Side-chain changes in an antibody Fv designed against Hfq

The target was the bacterial RNA chaperone Hfq: MLKKAIETPEKNSLSDIETDFVNHAIEKSKELTIFLVNGIKLEGTIIAMGSNSFLLKRDDNIQLVYKHSISTILPLDSTNFID

The starting antibody variable domains were: VH: EVQLVQSGAEVKKPGASVKVSCKASGYNIRRYFTYWVRQAPGQGLEWIGEIFQSFGSYNFNEKFKSRATLTVDTSTSTAYLELSSLRSEDTAVYYCARSYVKFYWGQGTLVTVSS VL: DIQMTQSPSSLSASVGDRVTITCKASQNIKYSLAWFQQKPGKAPKGLIYSANFLASGVPSRFSGSGSGTDFTLTISSLQPEDFATYYCQQYRSDPYTFGQGTKVEIK

Predicted complex (target, then binder):
């Protein structure tokens, strides 16, 4: 992989915003509603993230979710997400 | 490799302030929570607060809210805890940490407050 | 504030023993529970988060279970390096709070 990604300016990019949102949600164990492009919604917490997917924990179940299937991620308490 | 290295031990008098540094390497400090915990001698762990620099958000344990300041300097990849109006009961080892998910911790900074 | 109560406060055990430590939350914290190990003079080390998800590099003899208010850390076969103090922590609600600790000693 090229060193160019390491030298990316401190300015936000679209990938940076996604990373910040998901990292925040993972580390805070935020309860989320994930809307898939086919209209299905999933509820749970993201516990790990890969390059193309993440693990969603729903009760005792863990589900692999591919990022390309997602239209929107909505925190249950979106008014306090950043806090 | 992810690593957190903290500043050295400090001795302070009551009423003074202390500023503990936590230098992060191996990751972009602004994209992860940095949180602070302390442990008084022979006691358990106590959460002080946390900061997420990318969102400019921070939270404190109410116990410390009036006396604690958390900052991150992204140019030096360093987080800071400043605690003012020190008392003898603030004597503790102060730890910085990144993320419950990966559990990276600094080595700790002993702050001793004595007259 | 959510209070975290660990049981027992200390225990004595031999190498090879199965050890269980419990942690009870004063309110429902769902799965937002982590377990830490701490040796004298050292920073805490994360073992488990999300109640039962093993942290990277942690031996498989460690396991966690529970949800809601009642949680358990299990060491299936105690090893010499496992003699330490163990803490649970909830991260469901500010302020994040720790249990008082469970010291695991050599019998």
């Amino acid at each position: 992989m090229l060193k160019k990604a390491i030298e990316t300016p401190e300015k936000n990019s679209l990938s940076d915003i996604e990373t910040d949102f998901v990292n925040h949600a993972i580390e805070k164990s935020k309860e989320l509603t994930i809307f898939l492009v086919n209209g299905i919604k999933l509820e749970g917490t993201i516990i790990a993230m890969g390059s193309n997917s993440f693990l969603l924990k729903r009760d005792d179940n863990i589900q692999l979710v591919y990022k390309h299937s997602i239209s929107t991620i909505l925190p249950l308490d979106s008014t306090n997400f950043i806090d | 490799e992810v690593q957190l290295v903290q500043s050295g031990a400090e001795v302070k008098k009551p009423g003074a302030s202390v500023k503990v540094s936590c230098k992060a390497s191996g990751y972009n400090i602004r994209r992860y929570f940095t949180y602070w915990v302390r442990q008084a001698p022979g006691q358990g762990l106590e959460w002080i607060g946390e900061i997420f620099q990318s969102f400019g958000s921070y939270n404190f344990n109410e116990k410390f809210k009036s006396r604690a300041t958390l900052t991150v300097d992204t140019s030096t990849s360093t987080a800071y805890l400043e605690l003012s109006s020190l008392r003898s009961e603030d004597t503790a080892v102060y730890y910085c940490a990144r993320s419950y998910v990966k559990f990276y911790w600094g080595q700790g900074t002993l702050v001793t407050v004595s007259s | 504030d959510i209070q975290m109560t660990q049981s027992p406060s200390s225990l004595s055990a031999s190498v090879g023993d199965r050890v269980t430590i419990t942690c009870k939350a004063s309110q429902n914290i769902k799965y937002s529970l982590a377990w830490f190990q701490q040796k004298p003079g050292k920073a805490p080390k994360g073992l488990i988060y999300s109640a039962n998800f093993l942290a990277s590099g942690v031996p498989s003899r460690f396991s966690g279970s529970g949800s809601g208010t009642d949680f358990t850390l299990t060491i299936s076969s105690l090893q010499p390096e496992d003699f330490a103090t163990y803490y649970c922590q909830q991260y469901r609600s500010d302020p994040y709070t720790f249990g008082q600790g469970t010291k695991v000693e050599i019998k």

Binder residues are marked HC (heavy chain) or LC (light chain), and unmarked residues belong to Hfq; numbering is sequential along each chain. All structures and outcomes below were predicted by computation, and none was checked experimentally.

The site combined a helix, bearing Asp16, Asp20, Asn23, His24, Glu27 and Lys28, with neighboring strands and loops carrying Glu31, Ile47, Lys57, Asp59 and Asp60. The HC loops lay along the helix, while the LC mainly faced the strands and loops. Each mutant was built from and compared with the best design so far, called the working design.

(1) Swapping HC arginine 31 to valine and HC serine 57 to alanine was strongly disfavored by the calculation. HC Arg31, in CDR-H1, had formed salt bridges with Asp16 and Asp20, whereas HC Ser57 had no stable contact. The mutant could not be placed reliably on Hfq, leaving the cause unresolved.

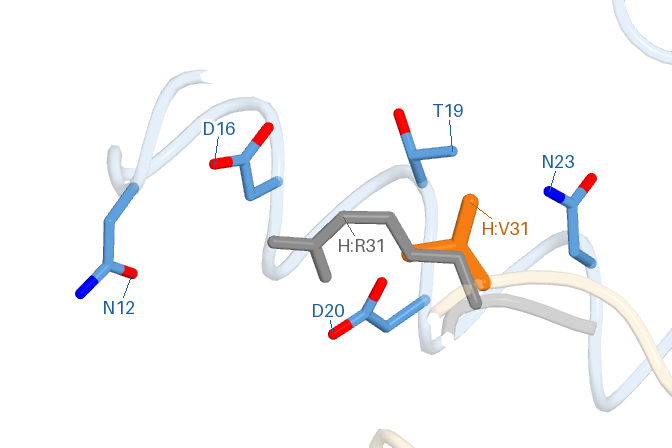
HC arginine 31 to valine near Asp16, Thr19, Asp20 and Asn23, with the old side chain gray, the new one orange and target residues blue. Here and below, any dashes link polar atoms that lie close in one sampled model; the discussion ignores those that don't recur across predictions.

(2) HC phenylalanine 52 to histidine, with HC asparagine 59 to tyrosine, was predicted to diminish binding. HC Tyr59 added a hydrogen bond to His24 and packing against Lys28. However, HC His52 lacked the phenyl ring's contact with His24, and HC Ser54 lost Asp20. These CDR-H2 losses may have outweighed the gains.

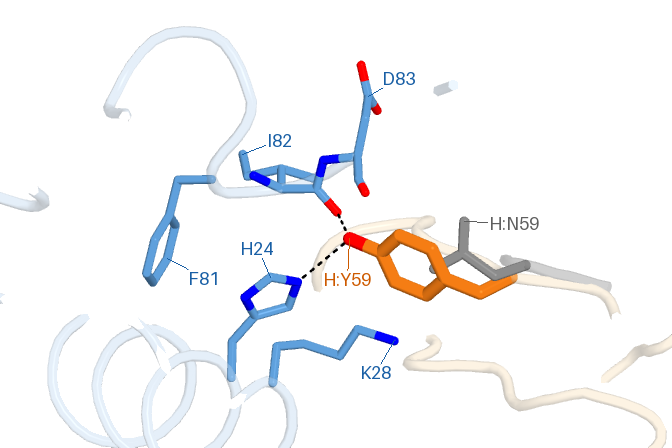
HC asparagine 59 to tyrosine near His24, Lys28, Ile82 and Asp83, with the old binder overlaid on the new pose.

(3) HC serine 99 to lysine and LC tyrosine 31 to aspartate left predicted binding essentially unchanged, and the working design was retained. HC Lys99, in CDR-H3, only grazed Glu27, which the serine had hydrogen-bonded. LC Asp31, in CDR-L1, exchanged the tyrosine's packing and hydrogen bonds around Asp59 and Asp60 for a salt bridge with Lys57, perhaps a compensating interaction.

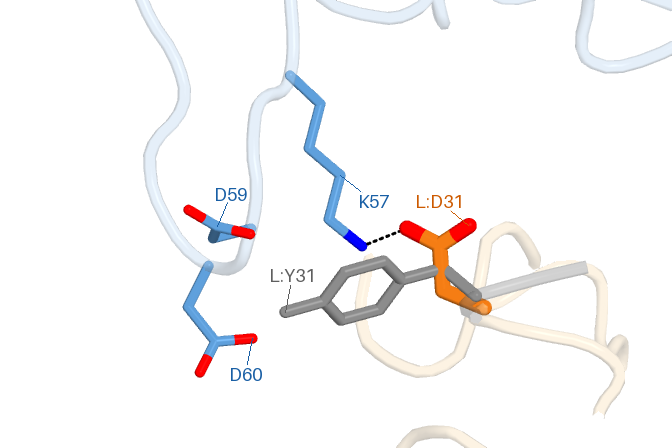
LC tyrosine 31 to aspartate beside Lys57, Asp59 and Asp60.

(4) HC arginine 31 to serine, paired with HC tyrosine 100 to isoleucine, was favored by the calculation and became the working design. HC Ser31 hydrogen-bonded to Asp20 and preserved the backbone bond to Asn23. HC Ile100 packed against Glu27 and made a backbone hydrogen bond with it, where the tyrosine had scarcely reached. HC Asn28, HC Arg30 and HC Tyr35 also engaged Asp16, Asp20 and Glu27, respectively, suggesting that smaller side chains let the loops settle against the helix.

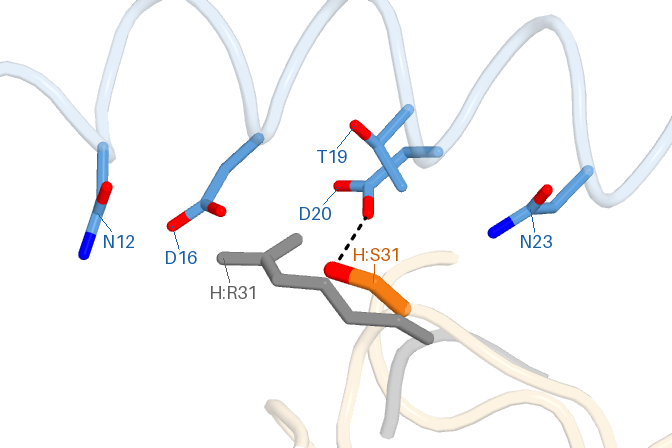
HC arginine 31 to serine beside Asp16, Thr19, Asp20 and Asn23.

(5) The calculation disfavored swapping LC tyrosine 31 and LC tyrosine 91 to leucine. LC Leu31 still packed on Lys57 but could neither hydrogen-bond to Asp59 and Asp60 nor offer a salt bridge instead, a plausible cost. LC Leu91 lost only marginal contacts. Hydrogen bonds from LC Tyr49 to the Ile47 backbone and from LC Ser50 to Lys57 also disappeared.

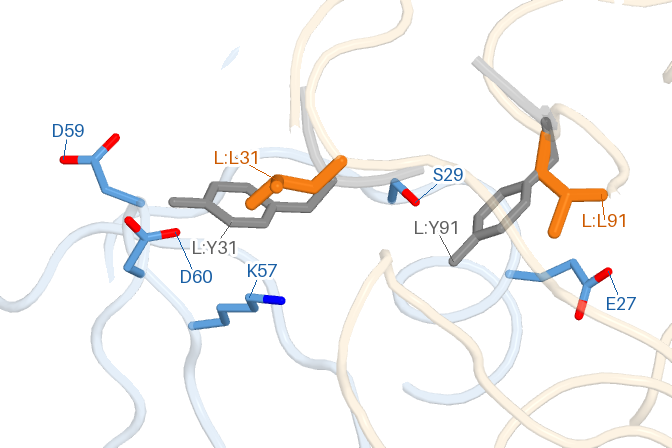
LC tyrosines 31 and 91 to leucine, with Glu27, Ser29, Lys57, Asp59 and Asp60.

(6) Together, HC phenylalanine 52 to methionine, HC serine 99 to asparagine and LC tyrosine 31 to lysine were predicted to diminish binding greatly. The original residues had contacted Asp20 and His24, Glu27, and the Lys57 to Asp60 stretch, respectively. No dependable pose emerged, so the effect could not be traced to any one swap.

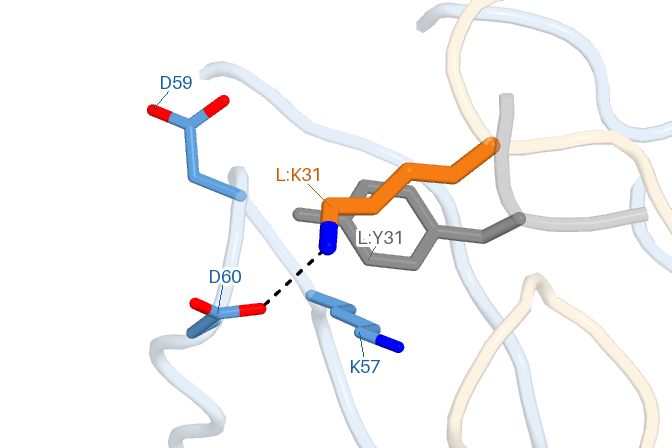
LC tyrosine 31 to lysine near Lys57, Asp59 and Asp60.

(7) A mutant combining HC arginine 30 to glutamine, HC valine 101 to asparagine and LC phenylalanine 53 to glutamate was disfavored. The pose shifted, and neutral HC Gln30 lacked the salt bridge to Asp20. HC Asn101 still lay against Ile26, while LC Glu53 lay against Ile47 and Ile62. Such polar groups probably suited these hydrocarbon surfaces poorly.

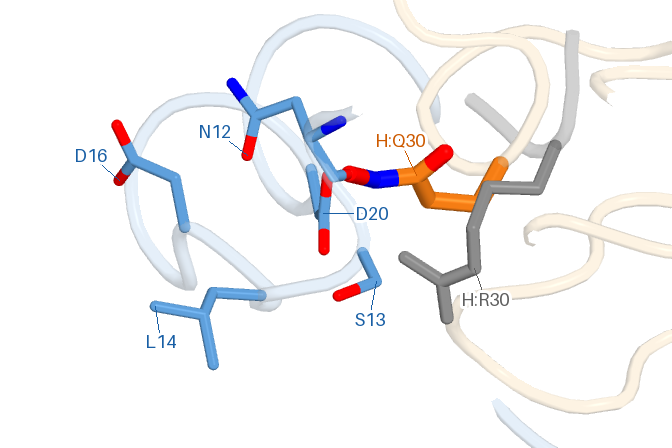
HC arginine 30 to glutamine near Asn12, Asp16 and Asp20.

(8) Predicted binding diminished with HC serine 99 to aspartate and LC phenylalanine 53 to asparagine. HC Asp99 replaced a hydrogen bond to Glu27 with a likely repulsion between carboxylates. In CDR-L2, LC Asn53 merely brushed the hydrophobic patch where the phenyl ring had covered Ile47 and Leu55.

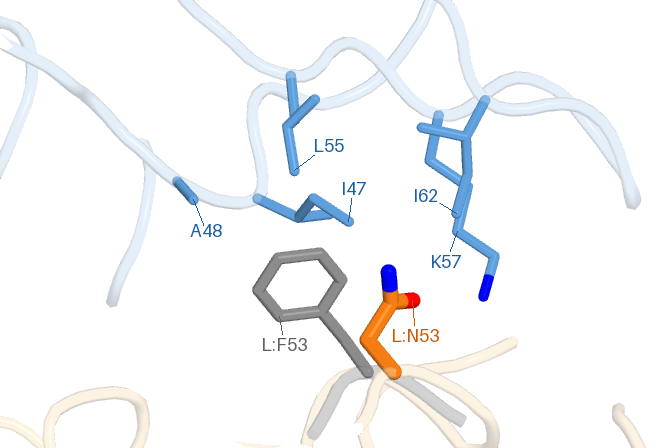
LC phenylalanine 53 to asparagine beside Ile47, Leu55, Lys57 and Ile62.

(9) HC tyrosine 35 to leucine with LC serine 50 to arginine was heavily disfavored by the calculation. Shorter and lacking a hydroxyl, HC Leu35 lost the hydrogen bond and packing with Glu27. LC Arg50 reached Thr45 and Ile47, but brought positive charge close to Lys57, formerly the serine's side-chain partner. Either change could have contributed.

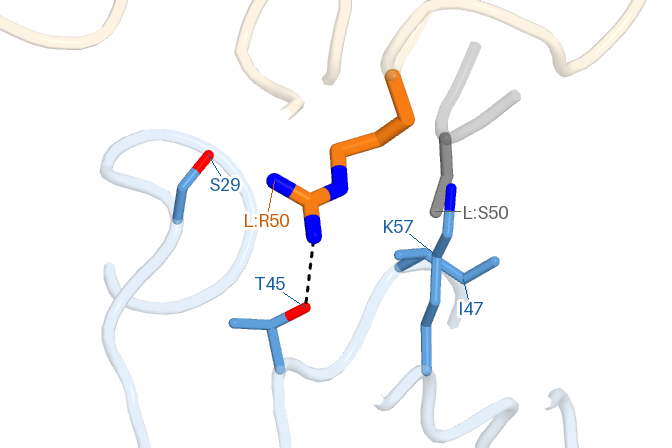
LC serine 50 to arginine near Thr45, Ile47 and Lys57.

(10) HC serine 57 to glutamate and HC valine 101 to alanine were predicted to boost binding, and both were carried forward. The serine had hardly reached Hfq, whereas the longer HC Glu57 packed against and hydrogen-bonded to His24. HC Ala101 gave up most of the packing on Ile26, so the glutamate seemed the likelier source of the gain, although it was not tried alone.

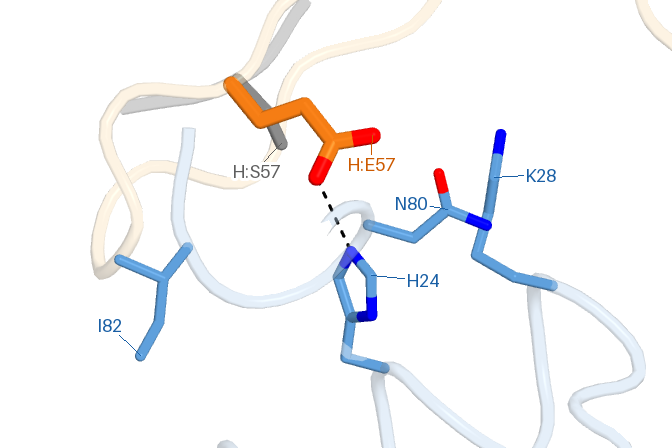
HC serine 57 to glutamate near His24, Lys28 and Ile82.

(11) The calculation disfavored HC serine 99 to tyrosine combined with LC phenylalanine 53 to arginine. HC Tyr99 lost the hydrogen bond to Glu27, as did the adjacent HC Ile100 backbone, possibly because the ring crowded the loop. LC Arg53 retained Ile47 but left Leu55 and Ile62, consistent with that patch preferring a nonpolar partner.

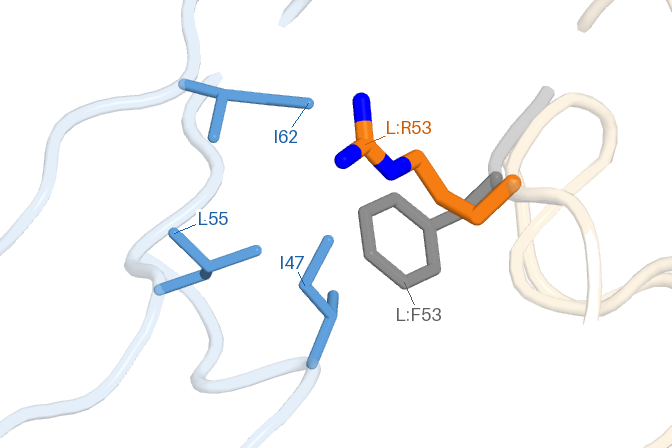
LC phenylalanine 53 to arginine beside Ile47, Leu55 and Ile62.

(12) Swapping HC phenylalanine 52 to leucine and LC phenylalanine 53 to lysine was predicted to diminish binding sharply. One ring had rested on Asp20 and His24, the other on Ile47, Leu55 and Ile62. Both may have helped seat the antibody, but without a credible pose the new contacts remained unknown.

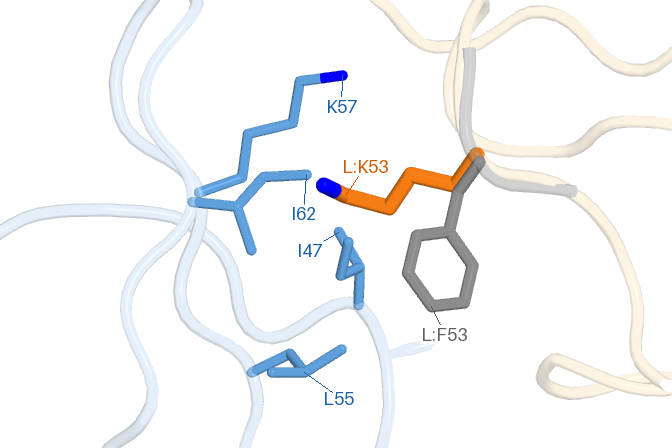
LC phenylalanine 53 to lysine near Ile47, Leu55, Lys57 and Ile62, with the mutant overlaid on the earlier pose.

(13) HC phenylalanine 55 to tyrosine, HC serine 99 to glycine and LC isoleucine 29 to valine were jointly favored, giving a new working design. HC Tyr55 kept the ring packing on Asp20 and His24 and added a hydrogen bond to the Phe21 backbone, while HC Glu57 gained a salt bridge with Lys28. HC Gly99 gave up the hydrogen bond to Glu27, which thus appeared dispensable. Neither residue at LC position 29 made steady contact with Hfq.

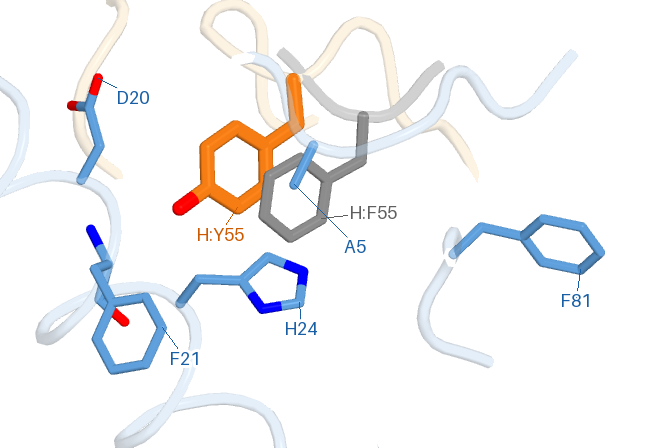
HC phenylalanine 55 to tyrosine beside Asp20, Phe21 and His24.

(14) HC arginine 30 to aspartate, HC serine 31 to phenylalanine and HC tyrosine 55 to phenylalanine were strongly disfavored as a set. HC Asp30 lost the arginine's faint contacts near the acidic Asp16 and Asp20. HC Phe31 packed against those carboxylates without the serine's hydrogen bond to Asp20, and HC Phe55 could not bond to the Phe21 backbone. Added packing apparently could not replace the hydroxyls.

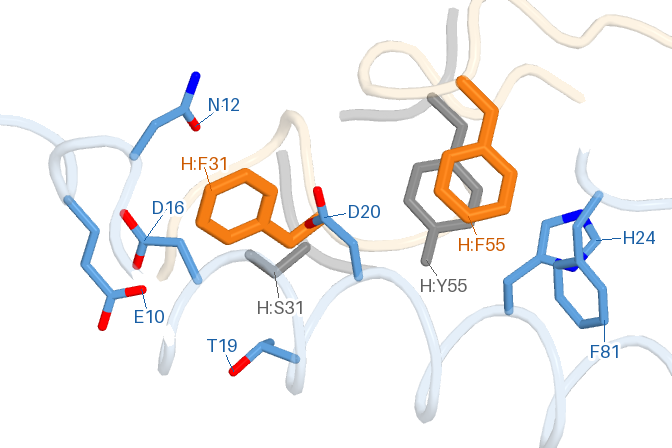
HC serine 31 and HC tyrosine 55 to phenylalanine, with Asp16, Thr19, Asp20, His24 and Phe81.

(15) Predicted binding diminished greatly with HC glutamate 50 to lysine, HC tyrosine 55 to glutamine and HC isoleucine 100 to leucine. HC Lys50 turned a salt bridge with Lys28 into an encounter of like charges, and HC Gln55 lost the ring packing and the bond to Phe21. HC Leu100 preserved its contacts with Glu27, making the other swaps the likelier causes.

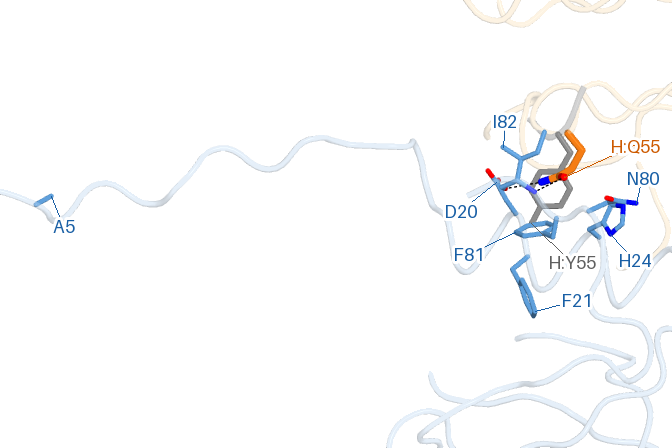
HC tyrosine 55 to glutamine near Asp20, Phe21, His24 and Ile82.

Mutant 13 was the best overall, strongly favored over the start and with a confidently modeled interface. It carried HC Ser31, HC Tyr55, HC Glu57, HC Gly99, HC Ile100, HC Ala101 and LC Val29.

Its sequences were: VH: EVQLVQSGAEVKKPGASVKVSCKASGYNIRSYFTYWVRQAPGQGLEWIGEIFQSYGEYNFNEKFKSRATLTVDTSTSTAYLELSSLRSEDTAVYYCARGIAKFYWGQGTLVTVSS VL: DIQMTQSPSSLSASVGDRVTITCKASQNVKYSLAWFQQKPGKAPKGLIYSANFLASGVPSRFSGSGSGTDFTLTISSLQPEDFATYYCQQYRSDPYTFGQGTKVEIK

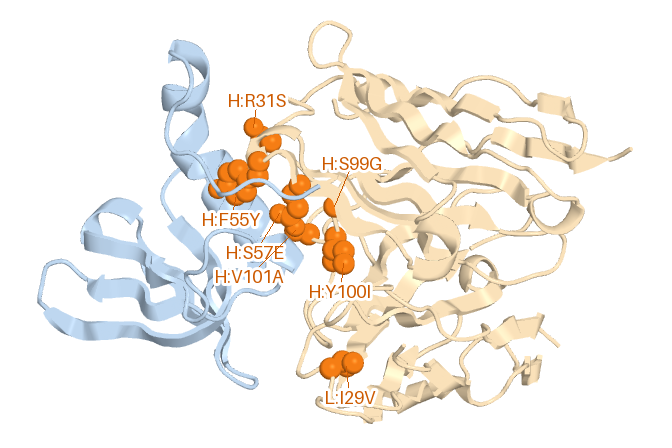
The final complex, with Hfq pale blue, the binder pale orange and side chains differing from the start as orange spheres.

Because swaps were made in groups, individual preferences remained inferences. Along the helix, the predictions favored aromatic rings at HC positions 33, 52 and 55 around His24, with a tyrosine hydroxyl at the last reaching the Phe21 backbone. They favored a small hydrogen-bond donor at HC 31 for Asp20, HC Tyr35 and HC Ile100 for Glu27, and glutamates at HC 50 and HC 57 for Lys28. Small residues were accommodated at HC 99 and HC 101. Across the strands and loops, they favored LC Phe53 on Ile47, Leu55 and Ile62, LC Ser50 against Lys57, and a polar partner at LC 31, either tyrosine for Asp60 or possibly aspartate for Lys57. They argued against like charges beside Glu27, Lys28 or Lys57, nonpolar replacements for hydrogen-bonding side chains, and removal of the rings at HC 52, HC 55 or LC 53.